Interviewer: Which surface of the target does this antibody Fv cover? The target is KefG, an ancillary protein of a bacterial glutathione-regulated potassium-efflux system.

Its sequence is: MSFVLVVFVHPAVRRSRLNRSLRDAVRDLEGVRVHDLYETYPDFFIDVAAEQAVLREAGALVVQHPIYWYSCPALLKEWFDLVWQQGFAFGPGERALAGKPWVSAVSTGSQPGAYHPEGLHRFTLEEILRPFEATARLCGMTWQDPFVTHDAVGVSAEVVREIGQAYRRRLEALRDALKGP

The starting binder is: VH: DVQLQESGPSLVKPSQTLSLTCSVTGDSSIYDGWSWIRKFPGNRLEYMGFVGYDGRTYYNPSLKSRISITRDTSKNQYYLDLNSVTTEDTATYYCANLARPYWGQGTLVTVSA VL: DIVLTQSPATLSVTPGNSVSLSCRASQSVSQYLHWYQQKSHESPRLLIKYAFQRVSGIPSRFSGSGSGTDFTLSINSVETEDFGMYFCQQDKELPLTFGGGTKLEIK

Backbone model:
């Protein structure tokens, strides 16, 4: 049975109410499986075969992480470097991820408005995600509009719950699309 | 909190330069950019352009040959100059930070002979 | 320029009823779409940011939905204080643009 795989990547999950709430909002969804990278591999010793097996079974990929240095936490990069091998993910061979949707679910900490055309960083978070889009396209995946949360630290508990509900609806739609018309 | 206040003339003659000042008080930062927006009679809003703390500017192409936005960071003031105005430039002018956001109260400028 | 088209131009409603306001973008703005309220002689007030995120202090009867090109602002059980103009605004790219507005008025 095909499912939506959420690769959850947060090295300090206790310090992120938003990311924890987003994970929890979708954890009990039928057809959604949450895979916590830092919980599974705190020593960075990744079981490549196991990761490739779960990626083969998944029908869609959601990559959930905070933005660190205009990018991602280190373990996500290690996971890509080790798991997404030629012959498995790209190049001649299986191309096990081809045709599968990719949704990036990302957040920023403080500094409201900084990732804005008029802000200090000048670029939207979607523009910052272009290396991930390029990865998805190289592997034949279907890049979807990212789920983006700005200023994750500054939002109220009420807003956090509403963002969690929107995330849940987004993943339900993604799951339902796997069933086809 | 941040507060913005527009100041300048309320009446400008055609062909003159419209000059407005935005005074910013409160907790602003190097992350902020400051924009000018105008609302025409009939409630149409037009983004005019911005200036950042670092001096980066952008001007709406519809205005680019007529508009200049400058700053004096020591006074925390931001200036709009719109050259060669016509009666079509009659509007309420706002300064704003559109990323936070914060808006000034607006100032009506009438262009007439 | 990204054109934002709001409909209807005017929406008449009896207090207590619910309404939906539409904003359509000429090209995708992803979730970079925001909703403002503006009452006579006041500055615009942000209600919803990033399509669906209610701003702190805004009543829960306001909600937003949509992404890409089609967006909706919903007001459940309209109160007399809600009458005024509503604008959508995109900040996906420069120049930043606003919709033409929807006037919410008492029926």
């Amino acid at each position: 049975m095909s499912f939506v795989l959420v690769v959850f990547v947060h090295p300090a999950v206790r310090r992120s109410r938003l990311n924890r709430s987003l994970r929890d909002a979708v954890r009990d969804l039928e057809g959604v499986r949450v895979h916590d990278l830092y919980e599974t591999y705190p020593d960075f010793f990744i079981d490549v075969a196991a990761e490739q097996a779960v990626l083969r079974e998944a029908g869609a990929l959601v990559v959930q992480h905070p933005i660190y240095w205009y990018s991602c936490p280190a373990l996500l990069k290690e996971w890509f470097d080790l798991v997404w091998q030629q012959g498995f993910a790209f190049g001649p061979g299986e191309r096990a991820l081809a045709g599968k949707p990719w949704v990036s679910a990302v957040s920023t900490g403080s500094q409201p408005g900084a990732y804005h055309p008029e802000g200090l960083h000048r670029f939207t978070l979607e523009e910052i995600l272009r290396p991930f889009e390029a990865t998805a396209r190289l592997c034949g995946m279907t890049w979807q509009d990212p789920f983006v949360t700005h200023d994750a630290v500054g939002v109220s508990a009420e807003v956090v719950r509403e963002i969690g509900q929107a995330y849940r609806r987004r993943l339900e739609a993604l799951r339902d699309a796997l069933k086809g018309p | 909190d941040v507060q913005l206040q527009e100041s300048g003339p309320s009446l400008v003659k055609p062909s003159q330069t419209l000059s407005l000042t935005c005074s910013v008080t409160g907790d602003s930062s190097i992350y902020d950019g400051w924009s000018w927006i105008r609302k025409f009679p009939g409630n149409r809003l037009e983004y005019m352009g911005f200036v950042g703390y670092d001096g980066r500017t952008y001007y709406n192409p519809s205005l680019k040959s007529r508009i200049s936005i400058t700053r004096d960071t020591s006074k925390n003031q931001y200036y709009l100059d719109l050259n060669s105005v016509t009666t079509e430039d009659t509007a309420t002018y706002y300064c704003a930070n559109l990323a936070r956001p914060y808006w000034g109260q607006g100032t009506l400028v009438t262009v007439s002979a | 320029d990204i054109v934002l088209t709001q409909s209807p131009a005017t929406l008449s409603v009896t207090p207590g009823n619910s309404v939906s306001l539409s904003c359509r973008a000429s090209q995708s703005v992803s979730q970079y779409l925001h909703w403002y309220q503006q009452k006579s002689h006041e500055s615009p007030r942000l209600l919803i940011k990033y399509a669906f995120q209610r701003v702190s202090g805004i009543p829960s009867r306001f909600s937003g939905s949509g992404s890409g090109t089609d967006f909706t602002l919903s007001i459940n059980s309209v109160e007399t204080e809600d009458f005024g103009m509503y604008f959508c605004q995109q900040d996906k790219e420069l120049p930043l643009t606003f919709g033409g507005g929807t006037k919410l008025e008492i029926k």

Designer: It covers a target loop around H116 and E118, nearby E126, a strand leading to H150, and a helix bearing E158, E162 and I163. Numbering runs sequentially along each chain. All structures and binding effects here are inferred by computation rather than measured.

Interviewer: Does swapping heavy-chain F to L at position 50 and light-chain Y to N at position 50 sacrifice binding strength?

Designer: Yes, predicted strength falls. Heavy-chain F50 rests against target E118, and light-chain Y50 against target H150. The mutant has no reliable pose, so losing these rings is only a plausible cause, and neither swap can be singled out.

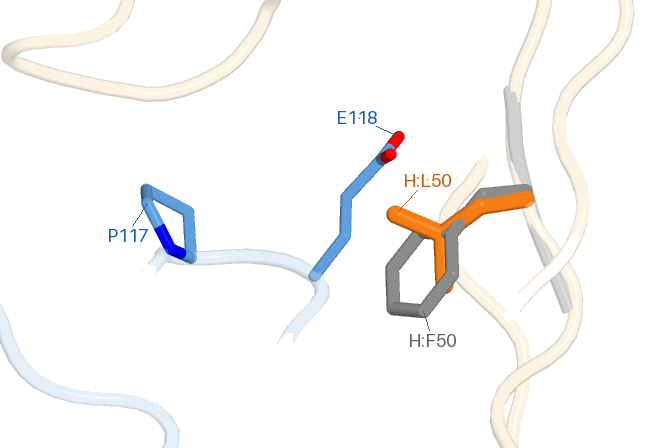
Heavy-chain F to L at position 50 is overlaid on the earlier pose, with the old side chain gray, the new orange, and target P117 and E118 blue. These views use one predicted model apiece and draw its polar contacts as dashes; a bond that most other predictions lack is treated as absent in the text.

Interviewer: Is heavy-chain D to L at position 32 likely to gain or lose affinity?

Designer: Likely to lose it. This CDR-H1 aspartate has no stable target partner, and the mutant's placement is uncertain, so contacts don't explain the loss.

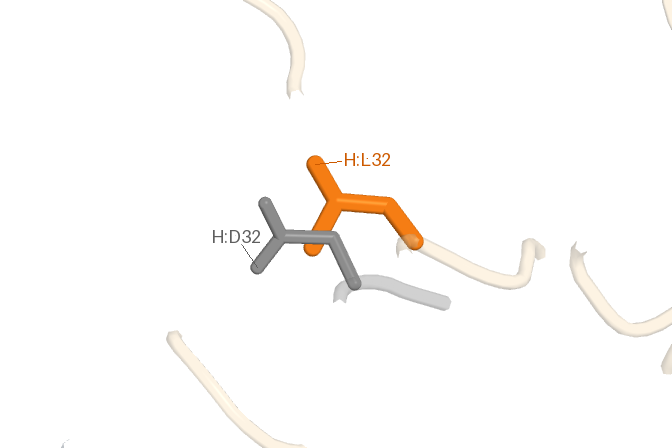
Heavy-chain D to L at position 32 has no target residue near enough to draw.

Interviewer: Do heavy-chain L to Y at position 98 and R to A at position 100 weaken the interaction?

Designer: Yes, the modelled interaction weakens. In CDR-H3, L98 only grazes target H116 and E118, and R100 grazes target P112. Added bulk or lost charge might disturb this binder loop, but no dependable pose shows how.

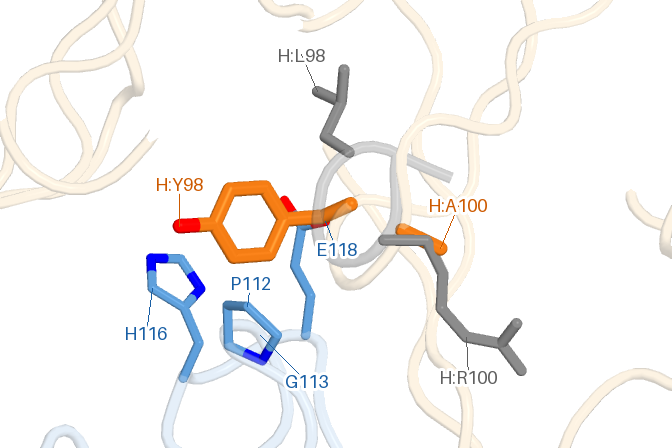
Heavy-chain L to Y at position 98 and R to A at position 100 appear with target P112, G113, H116 and E118.

Interviewer: Does light-chain D to Y at position 91 cost binding strength?

Designer: No, predicted strength improves greatly, and this becomes the working design. The CDR-L3 aspartate touches and hydrogen-bonds to target H116. Tyrosine still lies against H116, bonding through its own backbone, and also reaches target G113 to hydrogen-bond with its backbone. Heavy-chain A99 and R100 gain bonds to target G113 and Q111 respectively, though light-chain Y32 leaves target H150. The larger ring probably fills space along the target loop, and removing a negative charge near E118 may help.

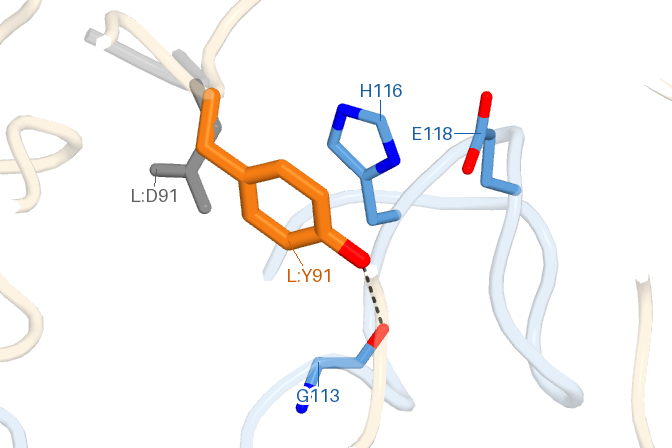
Light-chain D to Y at position 91 appears with target G113, H116 and E118.

Interviewer: Should light-chain K to R at position 92 raise or lower affinity?

Designer: It is expected to lower it sharply. Lysine forms a salt bridge with target E126. Arginine keeps the charge, yet the mutant cannot be placed reliably; perhaps its broader tip fits poorly.

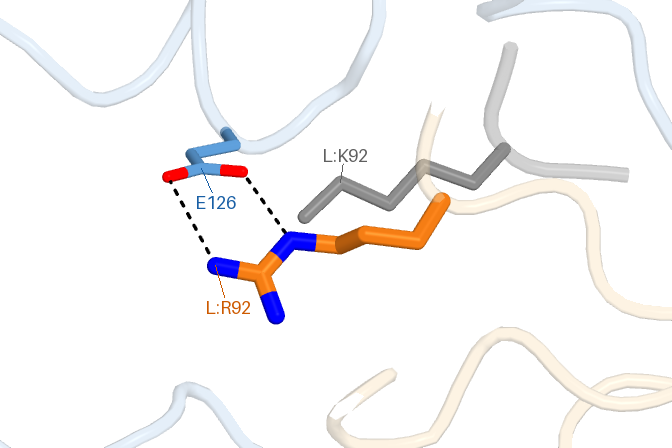
Light-chain K to R at position 92 appears with target E126.

Interviewer: Do heavy-chain D to G at position 32 and light-chain L to Y at position 96 loosen the interaction?

Designer: No, it is predicted to tighten, and both swaps join the working design. Light-chain L96 leans on target H116, whereas tyrosine contacts target E118 and hydrogen-bonds to it, a natural pairing of hydroxyl and carboxylate. Heavy-chain position 32 goes from brushing target Q111 to brushing E118 and G119. Target E118 gains a backbone bond with heavy-chain G33 while losing its bonds to heavy-chain S35 and Y47. Glycine's flexibility may permit that rearrangement, but the swaps' contributions are not separated.

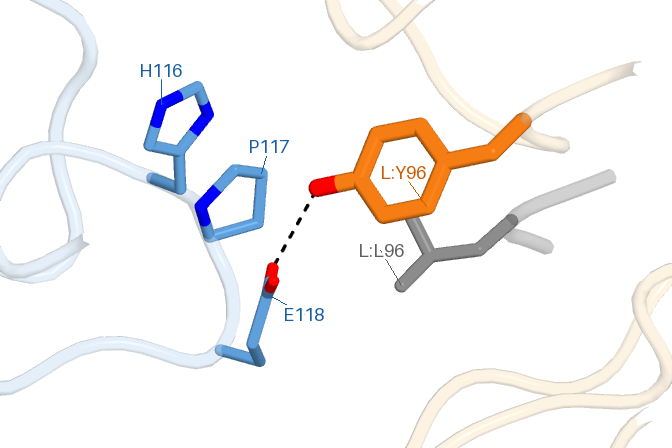
Light-chain L to Y at position 96 appears with target H116, P117 and E118.

Interviewer: Is strength sacrificed by heavy-chain Y to F at position 31 with light-chain Y to W at position 96?

Designer: Yes, computed strength drops. Phenylalanine still meets target Q111 and L120, while tryptophan keeps a bond to target E118 and adds contact with P117. Light-chain Y50 gains contact with target H116, but light-chain Y32 loses its bond to target H150. That loss may matter, though the contacts give no clear explanation.

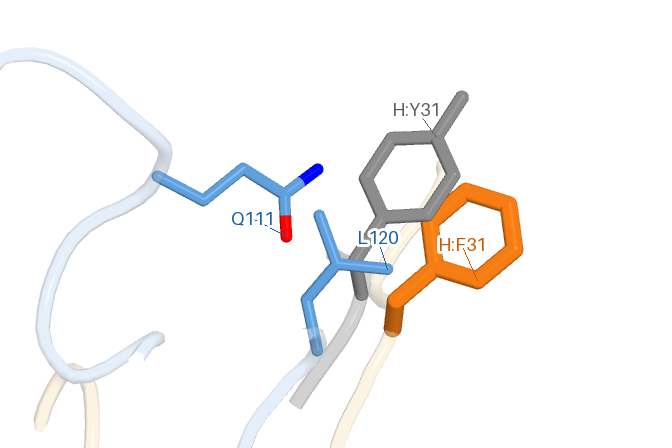
Heavy-chain Y to F at position 31 appears with target Q111 and L120.

Interviewer: How is affinity likely to move with heavy-chain A to D at position 99 and light-chain Y to S at position 91?

Designer: A large loss is predicted. Aspartate keeps alanine's contact with target G113 and adds a bond to its backbone. In the working design, light-chain Y91 lies against and bonds to both target H116 and E118; serine scarcely reaches H116. Light-chain Y32 also loses target H150.

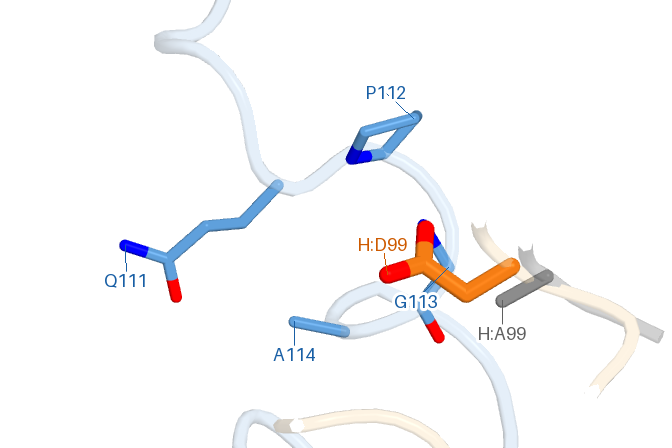
Heavy-chain A to D at position 99 appears with target Q111, P112, G113 and A114.

Interviewer: Does light-chain Y to S at position 91 alone weaken the interaction?

Designer: Yes, severely in the prediction, leaving no trustworthy pose. Serine retains a hydroxyl but presumably lacks the reach and broad face that tyrosine offers target H116 and E118.

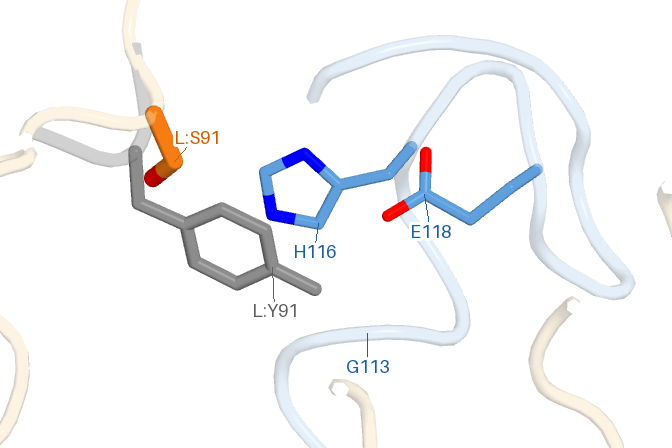
Light-chain Y to S at position 91 appears with target G113, H116 and E118.

Interviewer: Does heavy-chain G to Y at position 33 give up binding strength?

Designer: Yes, predicted strength falls steeply. Glycine bonds backbone to backbone with target E118. Such a close approach probably leaves no room for a ring, although the mutant's pose is uncertain.

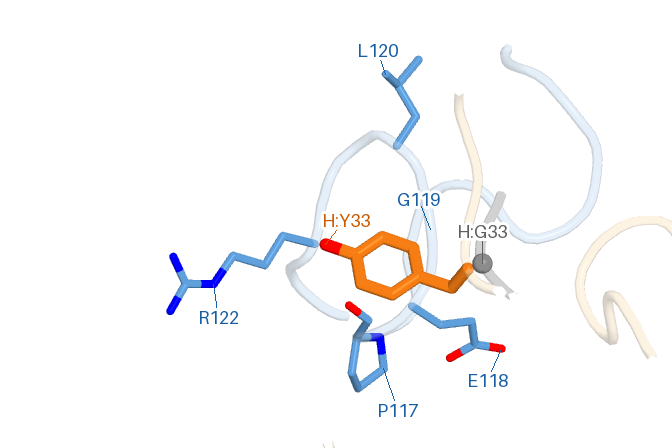
Heavy-chain G to Y at position 33 is overlaid on the earlier pose beside target P117 through L120 and R122.

Interviewer: Would heavy-chain A to D at position 99 alone gain or lose affinity?

Designer: Likely neither; predicted affinity holds, and the working design keeps alanine. Contact shifts from target G113 to A114, and heavy-chain Y53 gains a backbone bond with target E118, perhaps offset by the aspartate approaching negatively charged target D151. This points to light-chain S91 as the main problem in the earlier pair.

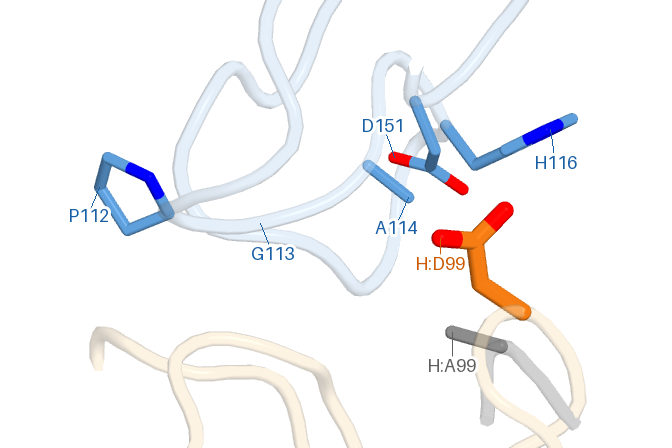
Heavy-chain A to D at position 99 appears with target G113, A114 and D151.

Interviewer: Do heavy-chain G to R at position 52 and light-chain R to N at position 54 weaken the interaction?

Designer: Yes, it is modelled as weaker. Where glycine skims target E118, arginine contacts E118 and R122 and bonds to the G119 backbone. However, light-chain R54 trades salt bridges with target E158 and E162 for asparagine's hydrogen bond to E162. Other contacts shift both ways. Lost charge pairing could be responsible, as could a positive charge beside target R122.

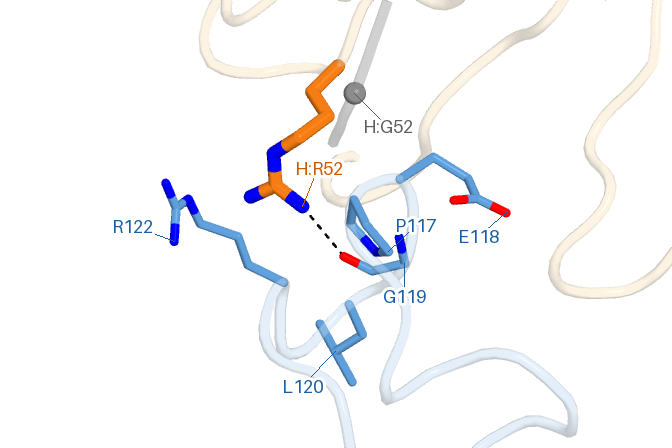
Heavy-chain G to R at position 52 appears with target E118, G119 and R122.

Interviewer: Do heavy-chain P to G at position 101 and light-chain S to N at position 30 sacrifice strength?

Designer: No, predicted strength improves, and the working design takes both. In CDR-L1, serine hardly reaches target D145 and P146; the longer asparagine settles against D145 and hydrogen-bonds to the P146 backbone. Light-chain S28 gains a bond to target D145 and light-chain Y32 meets target V148, while light-chain Q53 leaves target T149. Neither residue at heavy-chain position 101 holds a target contact, but glycine could help through loop flexibility.

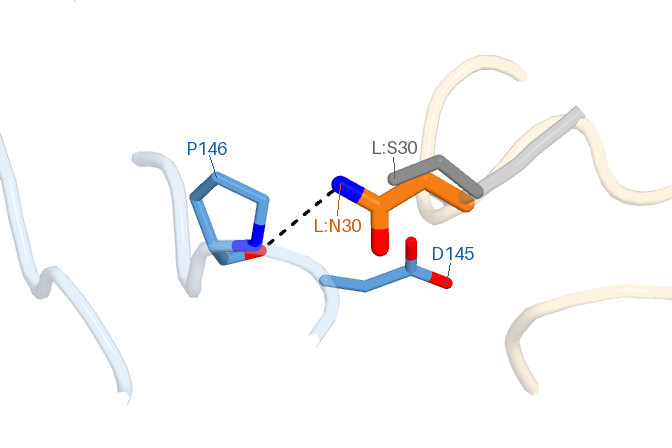
Light-chain S to N at position 30 appears with target D145 and P146.

Interviewer: Is affinity likely to rise or fall with light-chain Q to Y at position 53 and Y to M at position 91?

Designer: It is expected to fall heavily. Glutamine bonds to the target H150 backbone and rests on I163, where a ring may fit badly. Methionine cannot reproduce tyrosine's bond to target E118 or its flat face against H116. Without a reliable pose, either explanation remains possible.

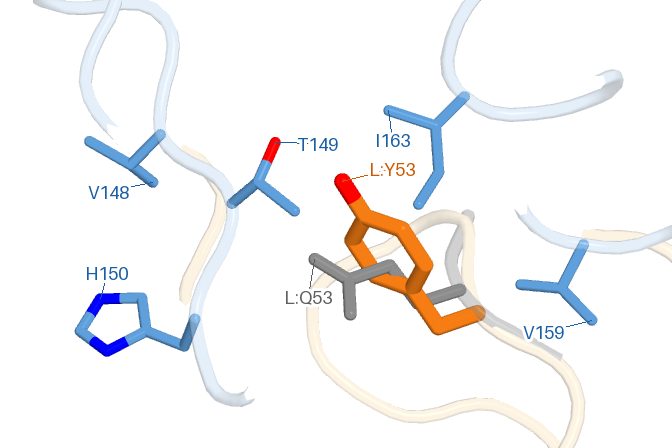
Light-chain Q to Y at position 53 is overlaid on the earlier pose beside target T149, H150 and I163.

Interviewer: Which design is best overall?

Designer: The one with heavy-chain G32 and G101 and light-chain N30, Y91 and Y96, predicted to bind far better than the start.

Its sequence is: VH: DVQLQESGPSLVKPSQTLSLTCSVTGDSSIYGGWSWIRKFPGNRLEYMGFVGYDGRTYYNPSLKSRISITRDTSKNQYYLDLNSVTTEDTATYYCANLARGYWGQGTLVTVSA VL: DIVLTQSPATLSVTPGNSVSLSCRASQSVNQYLHWYQQKSHESPRLLIKYAFQRVSGIPSRFSGSGSGTDFTLSINSVETEDFGMYFCQQYKELPYTFGGGTKLEIK

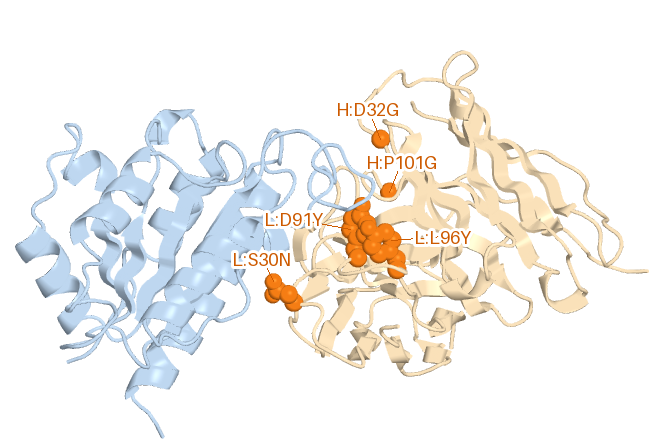
The final complex shows the target pale blue and the binder pale orange, with side chains that differ from the start as orange spheres.

Interviewer: What does this target want from a binder?

Designer: The predictions favor tyrosines against the target's H116 to E118 loop, most clearly at light-chain position 91 and, on evidence from paired swaps, at 96. They also favor heavy-chain glycines at 32 and 33 beside that loop, with heavy-chain Y31 and F50 covering target L120 and E118.

Elsewhere, the favored light chain offers N30, Q31 and Q53 amides to the target backbone, Y32 and Y50 rings to target H150, F52 to hydrophobic target F147, I163 and A166, and positive R54 to target E158 and E162.

The predictions argue against serine at light-chain 91, arginine at light-chain 92, leucine at heavy-chain 32 and a bulky ring at heavy-chain 33.